# Reading an antibody interface on SdhE, one variant at a time

The target is SdhE, an FAD assembly factor from Stappiaceae, a protein that helps attach the FAD cofactor to succinate dehydrogenase. The binder is an antibody Fv. Nothing here was measured at the bench: structures and binding outcomes alike are computed predictions.

Target, SdhE: MTAENPNTAVEGPLDPRRKRILFRSTHRGIREMDILLGGFIRQHVASLEDDELDEVEAMLDIPDQELYAWMTGRTQVPAKWDTALFRRILEFRKQQVAG

Starting antibody, heavy then light variable domain: VH: QVQLTESGPGLVAPSQSLSITCTVSGFNIEDRIFHWVRQPPGKGLEWLVVIQGNGKTYYNSALKSRLSISKDNSKSQVFLKMNSLQTDDTAMYYCARSLVMGYWGQGTTLTVSS VL: DIELTQSPATLSVTPGDSVSLSCRASQSIGTDLHWYQQKSHESPRLLIKYASTRESGIPSRFSGSGSGTDFTLSINSVETEDFGMYFCQQDEDALATFGGGTKLEIK

Predicted complex (target, then binder):
Amino acid sequence: MTAENPNTAVEGPLDPRRKRILFRSTHRGIREMDILLGGFIRQHVASLEDDELDEVEAMLDIPDQELYAWMTGRTQVPAKWDTALFRRILEFRKQQVAG
Amino acid sequence: QVQLTESGPGLVAPSQSLSITCTVSGFNIEDRIFHWVRQPPGKGLEWLVVIQGNGKTYYNSALKSRLSISKDNSKSQVFLKMNSLQTDDTAMYYCARSLVMGYWGQGTTLTVSS
Amino acid sequence: DIELTQSPATLSVTPGDSVSLSCRASQSIGTDLHWYQQKSHESPRLLIKYASTRESGIPSRFSGSGSGTDFTLSINSVETEDFGMYFCQQDEDALATFGGGTKLEIK
């Protein structure tokens, strides 16, 4: 009698696109960005819609120095990038600092 | 499957106002980005306006005094309003969505004629 | 406002030819330049985003390059379904603009 495992692996339903986004977000090479952007994506990537994933993928191509300067307020975020998703990432950063 | 469907009055007299509706199916439009683009017959594409996910709006500078964009999340609809229509406002009108316009409706034709 | 100048206005080619379409911006837009195809009686179709990133489902014979003010869409070995209009579009800021277009037509 063959043994079977009635408990399915709880491996997430993350598709390859979301897995790649998660990997890129957590392996940027600047610790602050790995924590901030990687932390947000780790928590939310499964629930992002396709257009939000498009935004994240484009955001991941922005040089970390520039993106971090926007997120910390050292430079003004371009109007194009002042999106609902970007503001959620900023809010995530504030929650980390407040703790 | 997400679909964008434009609808409008088709024919309008000069000096009147227009409202064109983009009905979105299969997609929650709250906090999402929508654009309006038009194309006069035989001519190129002209970007008109965007409403961003945070509700901020940005308009083609040449047309901003005559345009407005709004949406109704409960009806999954995005609206373009234009005032003071002239014959050169005759065009195909498209709605498109996302930060980069990767998703387009089929368009609706507006003719402005006496 | 940022102006985009596309050239040439018309390209007449035979299927199998390789072509390049030019888009020049009146000021630097970094890589915030996107390319669209529009066939007769159809809505525009996004081909290339951010100067060089091919949209999902777009054939590999399409490629984009450039940054700053000068951008190129290349079609390697044109196929009959590629004939139509090609537009560039910038959104370096929230105010987007389109170029005037290049018509790709059969010779």

Binder residues carry the prefix H: or L: and are numbered sequentially along each chain; target residues are called SdhE residues. Each variant is compared with the parent sequence, meaning the best design so far.

In the starting model, the antibody covers an acidic helical stretch of SdhE (D51, E52, D54, E55, A58) and a neighbouring patch (A79, K80, W81, D82, A84). On the heavy chain, H:F27 lies against SdhE D51, H:R32 forms salt bridges with D51 and E52, H:K56 forms one with D82, and H:L99 covers E55, K80 and W81. On the light chain, L:D32 and L:D91 both form salt bridges with K80, while L:Y50 rests on A58.

## 1. H:F27L + H:Y58P + H:S98G + L:D32Q

Think of H:F27L + H:Y58P + H:S98G + L:D32Q as a large predicted downgrade to binding; the parent sequence stays. In the parent, H:F27 (CDR-H1) touches SdhE D51, H:Y58 (CDR-H2) covers A79, H:S98 (CDR-H3) only grazes D51, and L:D32 (CDR-L1) pairs with K80. The variant's pose is too uncertain to read. One likely cost is the L:D32 charge, since neutral glutamine cannot form a salt bridge with K80.

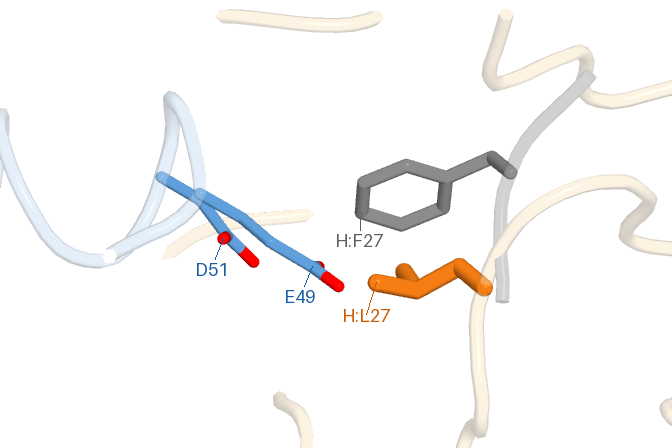
H:F27L with SdhE E49 and D51; the old side chain is gray, the new one orange and the target's residues blue. In every panel, a dashed line is a polar contact in that particular model; a bond that most other predictions lack is treated as absent in the text.

## 2. H:R32L + H:L99P + L:Y50D + L:D91N

The predicted outcome of H:R32L + H:L99P + L:Y50D + L:D91N for engagement of the target is a large loss, and the parent sequence stays. H:R32 (CDR-H1) pairs with SdhE D51 and E52, H:L99 (CDR-H3) covers E55, K80 and W81, L:Y50 (CDR-L2) rests on A58, and L:D91 (CDR-L3) pairs with K80. No new contacts can be trusted here. Losing the charges at H:R32 and L:D91 probably hurts, as each faces an opposite charge.

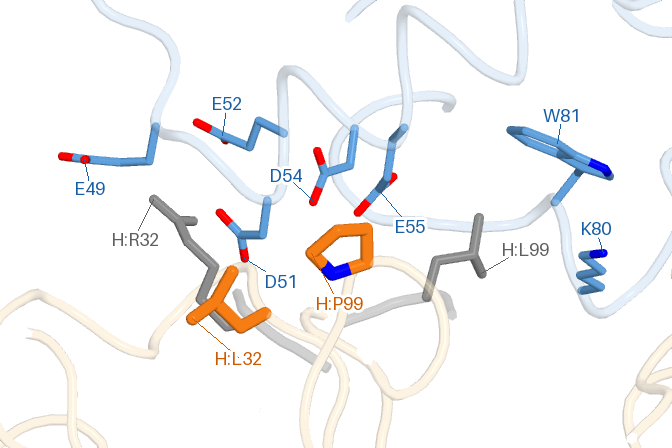
H:R32L and H:L99P, laid onto the earlier design's pose, near SdhE D51, E52, E55, K80 and W81.

## 3. H:L99F + L:D32F + L:D91N

If H:L99F + L:D32F + L:D91N is made, binding to the target is likely to be much poorer, so the parent sequence stays. H:L99 covers SdhE E55, K80 and W81, and the two light-chain aspartates pair with K80. The model does not settle on a reliable arrangement. Both aspartates give up their negative charge at once, which plausibly leaves K80 poorly matched; the effect of H:L99F cannot be separated.

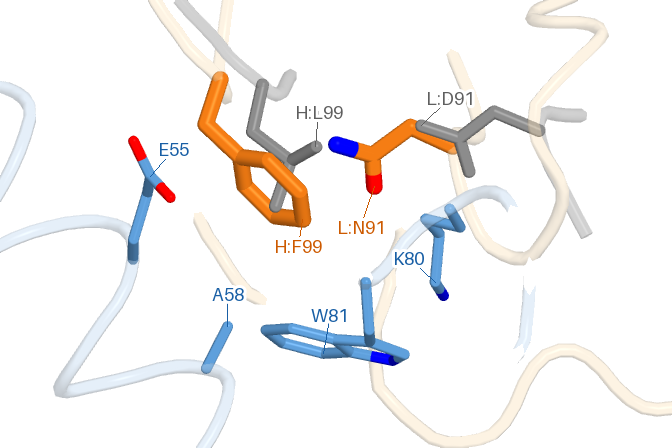
H:L99F and L:D91N near SdhE E55, A58, K80 and W81.

## 4. H:F27D + H:R32F + H:Q52V

Annotation // H:F27D + H:R32F + H:Q52V // predicted to be a much worse binder. The parent sequence stays. H:F27 and H:R32 face the acidic helix, while the side chain of H:Q52 (CDR-H2) hydrogen-bonds to the backbone of SdhE A79. The new contacts cannot be read. The charge change is probably unhelpful: beside D51 and E52, the variant gains an acid and loses a base.

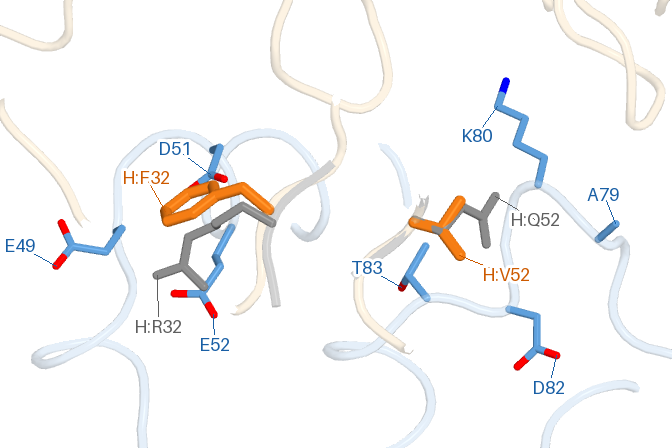
H:R32F and H:Q52V, laid onto the earlier design's pose, near SdhE D51, E52, A79 and D82.

## 5. H:N54E + H:L99F + L:T31K + L:D93N

When H:N54E + H:L99F + L:T31K + L:D93N is applied, contact with the target should strengthen, and this variant becomes the parent sequence. H:F99 keeps the leucine's contacts with SdhE E55, K80 and W81 and adds A58, perhaps because the ring is larger. H:N54 (CDR-H2) had bonded to the backbone of D82; H:E54 only skims R87, but H:Q52 now makes a bond to that backbone. H:S98 gains a hydrogen bond to D54. L:K31 (CDR-L1) finds no steady partner, and L:N93 (CDR-L3) stays at the edge of K80. Which edit matters most is unresolved.

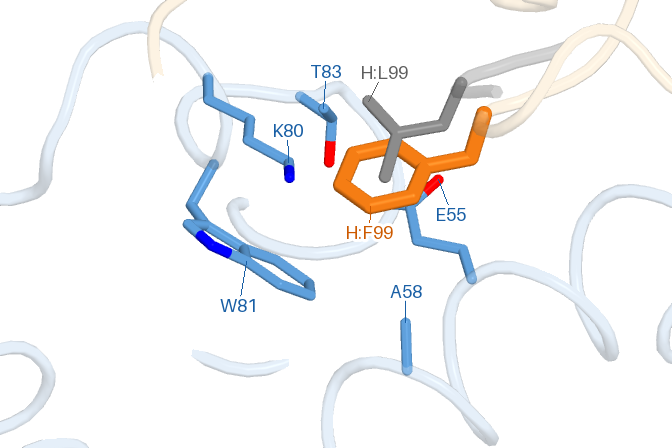
H:L99F with SdhE E55, A58, K80 and W81.

## 6. L:D32F + L:R54L + L:E92Y

Think of L:D32F + L:R54L + L:E92Y as a predicted downgrade to binding; the parent sequence stays. L:D32 trades its salt bridge with SdhE K80 for contact with W81. L:R54 (CDR-L2) has no steady contact before or after, and L:E92 (CDR-L3) is marginal to K80 either way. L:D91 gains some contact with K80. Losing the L:D32 charge may outweigh the new aromatic contact in this combination.

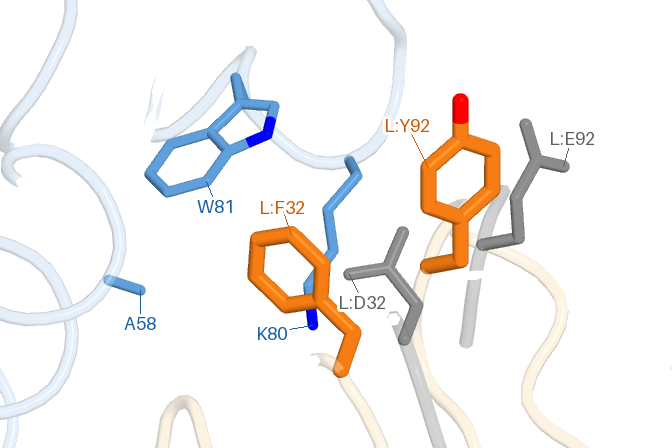
L:D32F and L:E92Y near SdhE A58, K80 and W81.

## 7. H:D31I + H:Q52L + H:K56N + H:F99E

The predicted outcome of H:D31I + H:Q52L + H:K56N + H:F99E for engagement of the target is a large loss. The parent sequence stays. H:D31 (CDR-H1) touches SdhE A84, H:Q52 bonds to the backbone of A79 and D82, H:K56 (CDR-H2) pairs with D82, and H:F99 covers E55, A58, K80 and W81. The variant's own contacts are unresolved. H:F99E probably suffers by replacing an aromatic ring with an acid close to E55.

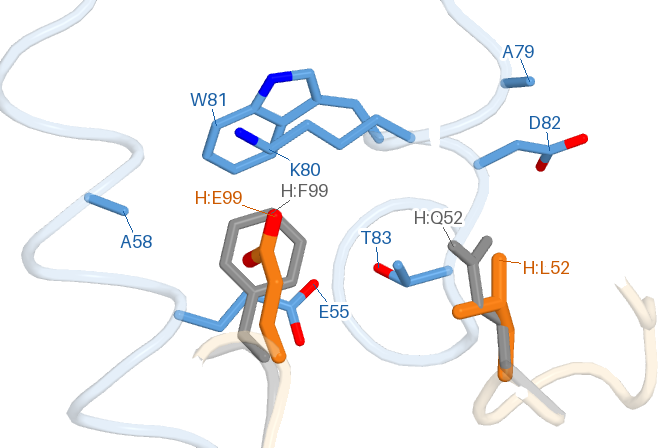
H:Q52L and H:F99E, laid onto the earlier design's pose, near SdhE E55, A79, K80, W81 and D82.

## 8. H:F27I + H:Q52N + H:K56F + H:S98T

If H:F27I + H:Q52N + H:K56F + H:S98T is made, binding to the target is likely to be much poorer, and the parent sequence stays. The four residues touch SdhE D51, the backbone of A79 and D82, the D82 side chain, and D54, respectively. No dependable pose emerges. H:K56F likely costs the salt bridge with D82, because phenylalanine has no charge.

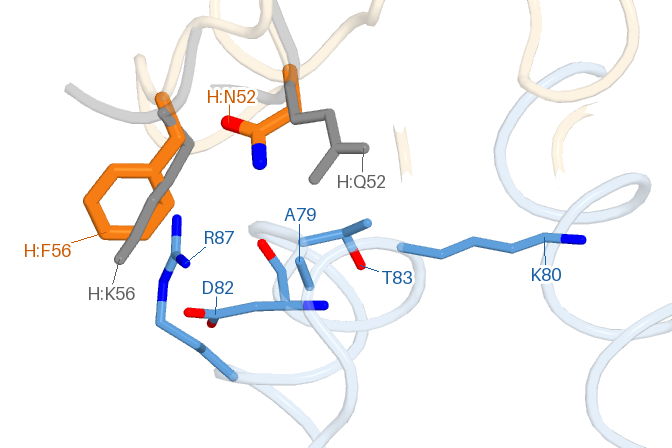
H:Q52N and H:K56F, laid onto the earlier design's pose, near SdhE A79, D82 and R87.

## 9. H:R32T + H:Y103K + L:Y50A

Annotation // H:R32T + H:Y103K + L:Y50A // predicted to be a much worse binder. The parent sequence stays, and this time the losses can be read. H:R32 had paired with SdhE D51 and E52; H:T32 just grazes D51. H:Y103 (CDR-H3) had only light contact with D50 and D54, and H:K103 has none. L:A50 no longer reaches A58. H:F27 also leaves D51, and H:Q52 loses its bond at D82. Smaller, uncharged threonine probably cannot replace arginine here.

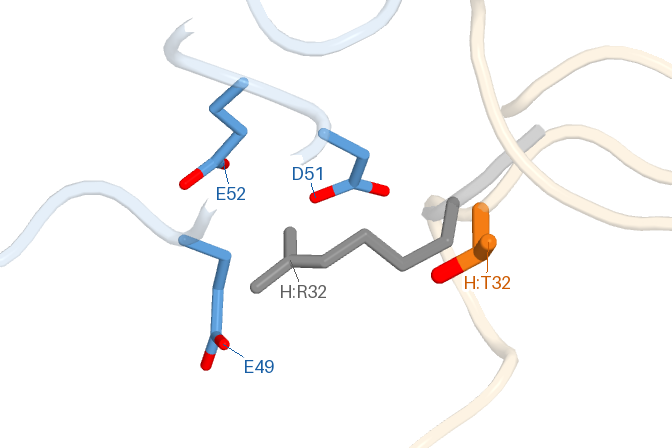
H:R32T with SdhE E49, D51 and E52.

## 10. H:N28S + H:S98G + L:D32F

When H:N28S + H:S98G + L:D32F is applied, contact with the target should strengthen, and this variant becomes the parent sequence. L:F32 gives up the salt bridge with SdhE K80 but now covers A58, K80 and W81, a broader contact than the same edit made in variant 6. H:G98 loses the bond to D54, and H:S28 (CDR-H1) touches nothing steadily. Nearby, H:R97 gains a salt bridge with D51 while H:R32 keeps only E52. The aromatic contact plausibly compensates for the lost charge, though the edits came together.

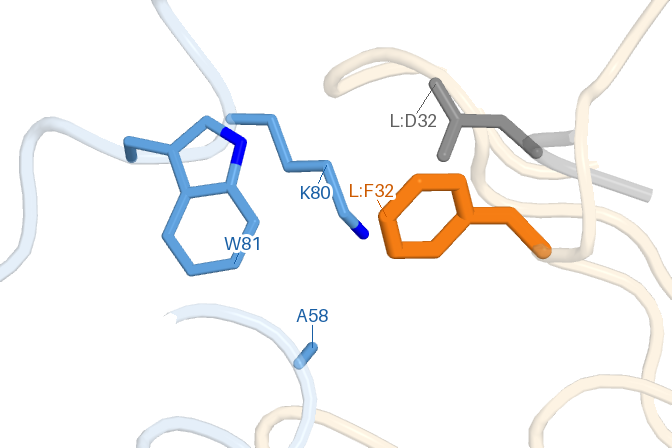
L:D32F with SdhE A58, K80 and W81.

## 11. H:E54D + L:Y50H + L:N93P

Think of H:E54D + L:Y50H + L:N93P as a large predicted downgrade to binding; the parent sequence stays. H:D54 gains a salt bridge with SdhE R87 but sits near the like-charged D82. L:H50 keeps A58 and loses both its contact with D54 and its hydrogen bond to the D54 backbone. L:P93 remains marginal. H:Q52 loses its bonds to the backbone of A79 and D82, so one new salt bridge probably does not cover the polar contacts lost.

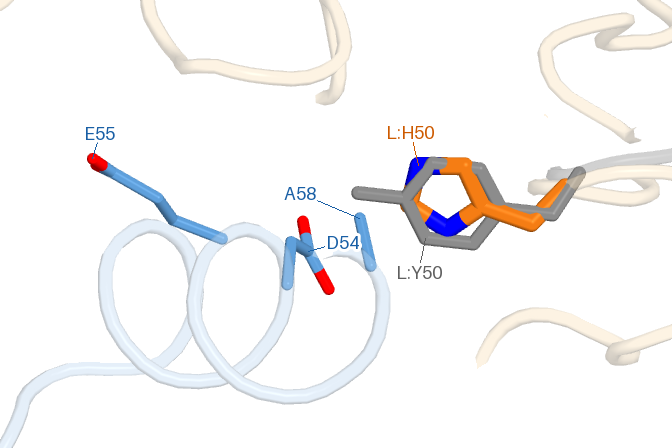
L:Y50H with SdhE D54, E55 and A58.

## 12. H:G53P + L:Y50L + L:E92K + L:N93R

The predicted outcome of H:G53P + L:Y50L + L:E92K + L:N93R for engagement of the target is a large loss, and the parent sequence stays. H:P53 (CDR-H2) and L:R93 lose their slight contacts, while L:K92 stays at the edge of SdhE K80. L:L50 touches E57 and A58 but drops the bond to the D54 backbone, as expected of a nonpolar side chain. Elsewhere, L:K31 loses a salt bridge with D61, L:A94 leaves A79, and H:Q52 loses its D82 bond; H:F99 gains A58.

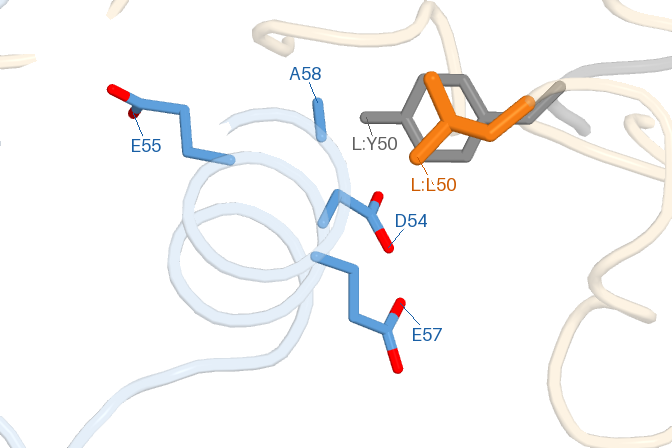
L:Y50L with SdhE D54, E57 and A58.

## 13. H:Q52E + H:E54D + H:F99D

If H:Q52E + H:E54D + H:F99D is made, binding to the target is likely to be much poorer. The parent sequence stays. There, H:Q52 bonds to the backbone of SdhE A79 and D82, H:E54 lies against R87, and H:F99 covers E55, K80 and W81. The replacement contacts are not reliably modelled. Two added acids, near D82 and E55, probably bring unfavorable charge.

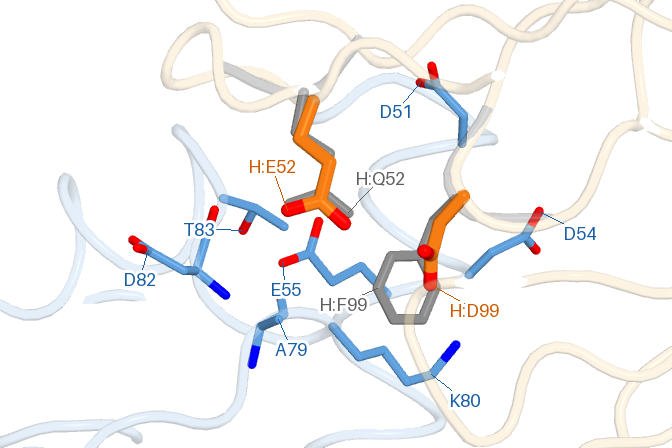
H:Q52E and H:F99D, laid onto the earlier design's pose, near SdhE E55, A79, K80 and D82.

## 14. H:F27Y + H:R97L + H:F99L + L:Y50N

Annotation // H:F27Y + H:R97L + H:F99L + L:Y50N // predicted to be a worse binder. The parent sequence stays. H:Y27 adds a hydrogen bond to SdhE E49, H:L99 keeps E55, K80 and W81, and L:N50 swaps its D54 contacts for bonds to D61 and the A58 backbone. H:L97 (CDR-H3) still touches D51 but cannot form the salt bridge, a likely cost even though H:R32 regains one there. H:Q52 also loses its bond at D82.

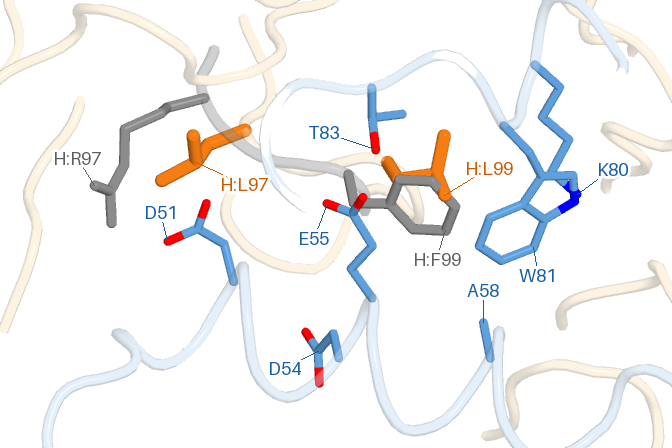
H:R97L and H:F99L near SdhE D51, E55, K80 and W81.

## 15. H:R32N + H:Q52E + H:R97N

When H:R32N + H:Q52E + H:R97N is applied, contact with the target should weaken greatly, so the parent sequence stays. H:R32 pairs with SdhE E52, H:R97 pairs with D51, and H:Q52 bonds to the backbone of A79 and D82. The model gives no firm picture of the variant. Two arginines facing acids become neutral, which is the likeliest visible cost.

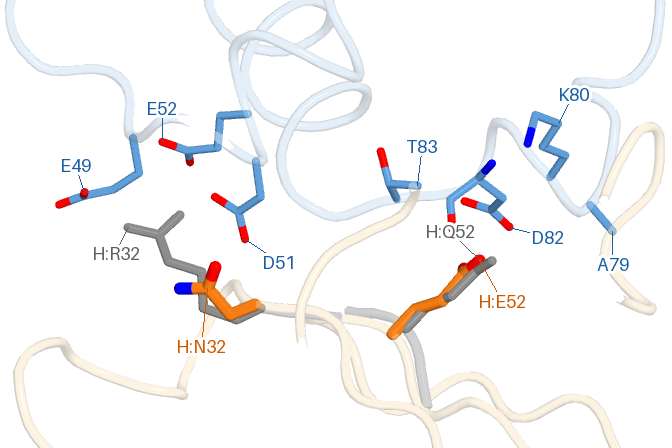
H:R32N and H:Q52E, laid onto the earlier design's pose, near SdhE D51, E52, A79 and D82.

## 16. H:Y103H + L:Y50H + L:D91L

Think of H:Y103H + L:Y50H + L:D91L as a predicted downgrade to binding; the parent sequence stays. H:H103 loses a faint contact with SdhE D50. L:H50 keeps A58 but loses D54, as in variant 11. L:L91 retains the hydrogen bond its backbone makes to K80, yet the salt bridge goes, as it must without a charged side chain. That loss probably contributes.

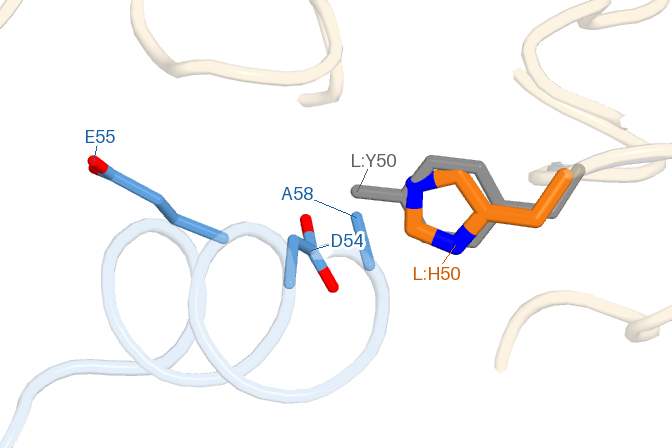
L:Y50H with SdhE D54, E55 and A58.

## 17. H:F27Y + H:Q52R + H:F99W + L:K49R

The predicted outcome of H:F27Y + H:Q52R + H:F99W + L:K49R for engagement of the target is a large loss. The parent sequence stays. H:F27 touches SdhE E49, H:Q52 bonds to the backbone of A79 and D82, H:F99 covers E55, K80 and W81, and L:K49 (framework) pairs with D54 while sitting near the like-charged R17. Two edits keep an aromatic ring and one keeps a positive charge, so simple chemistry does not explain the size of the drop, and the uncertain pose offers no further clue.

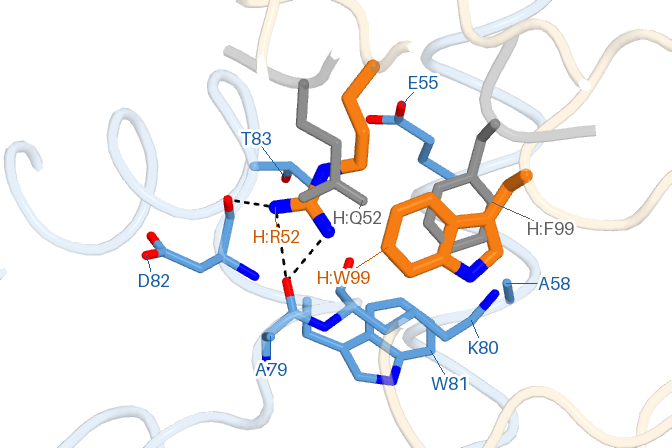
H:Q52R and H:F99W near SdhE E55, A79, K80, W81 and D82.

## 18. H:G53K + H:F99R + H:Y103V

If H:G53K + H:F99R + H:Y103V is made, binding to the target is likely to be much poorer, and the parent sequence stays. H:G53 has slight contact with SdhE A84 and R87, H:Y103 has slight contact with D50, and H:F99 covers E55, K80 and W81. The variant's contacts remain unclear. The new positive charges near R87 and K80 are probably unwelcome.

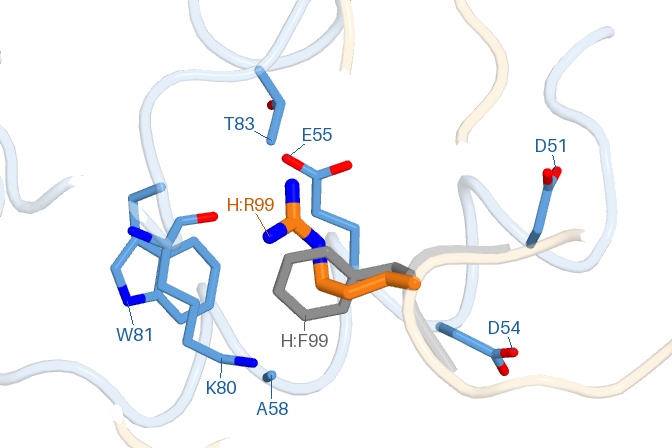
H:F99R, laid onto the earlier design's pose, near SdhE E55, K80 and W81.

## The final design

The overall best is the variant from section 10, which also carries the edits from section 5. It is predicted to bind far better than the starting antibody.

Final antibody, heavy then light variable domain: VH: QVQLTESGPGLVAPSQSLSITCTVSGFSIEDRIFHWVRQPPGKGLEWLVVIQGEGKTYYNSALKSRLSISKDNSKSQVFLKMNSLQTDDTAMYYCARGFVMGYWGQGTTLTVSS VL: DIELTQSPATLSVTPGDSVSLSCRASQSIGKFLHWYQQKSHESPRLLIKYASTRESGIPSRFSGSGSGTDFTLSINSVETEDFGMYFCQQDENALATFGGGTKLEIK

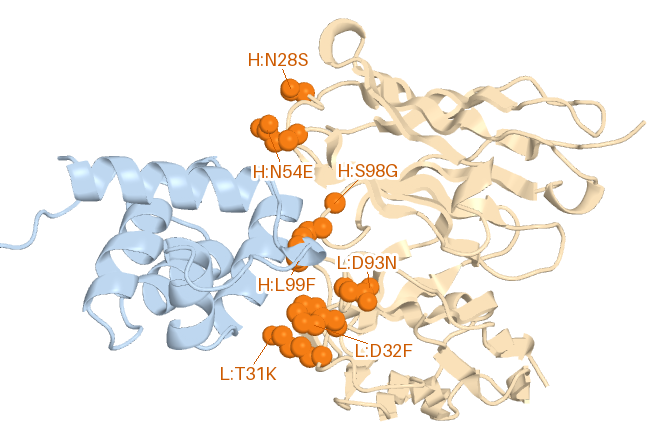
The whole final complex, with the target pale blue, the binder pale orange and the side chains that differ from the start shown as orange spheres.

## What this target wants from a binder

The predictions favor a binder that matches charge around a central aromatic contact. Every variant combined several edits, so these lessons are tendencies, not isolated effects.

At H:99, facing SdhE E55, K80 and W81, phenylalanine is favored. Acids, arginine, proline, leucine and tryptophan all appeared in variants that lost to their parent. At L:32, phenylalanine can replace aspartate, but only one of its three combinations was favored.

Against the acidic helix, keep positive charge at H:R32, H:R97 and L:K49. H:K56 does the same job at D82, and L:D91 supplies the negative charge for K80. No replacement at these positions was favored. Keep H:Q52 for its bonds to the A79 and D82 backbone, and L:Y50 for its contacts with D54 and A58; every substitute tried there came in a losing combination.

Avoid placing acids near D51, E55 or D82, or extra positive charge near K80 or R87. Be wary, too, of trading a polar or charged contact for a nonpolar one unless the new side chain gains broad contact in return.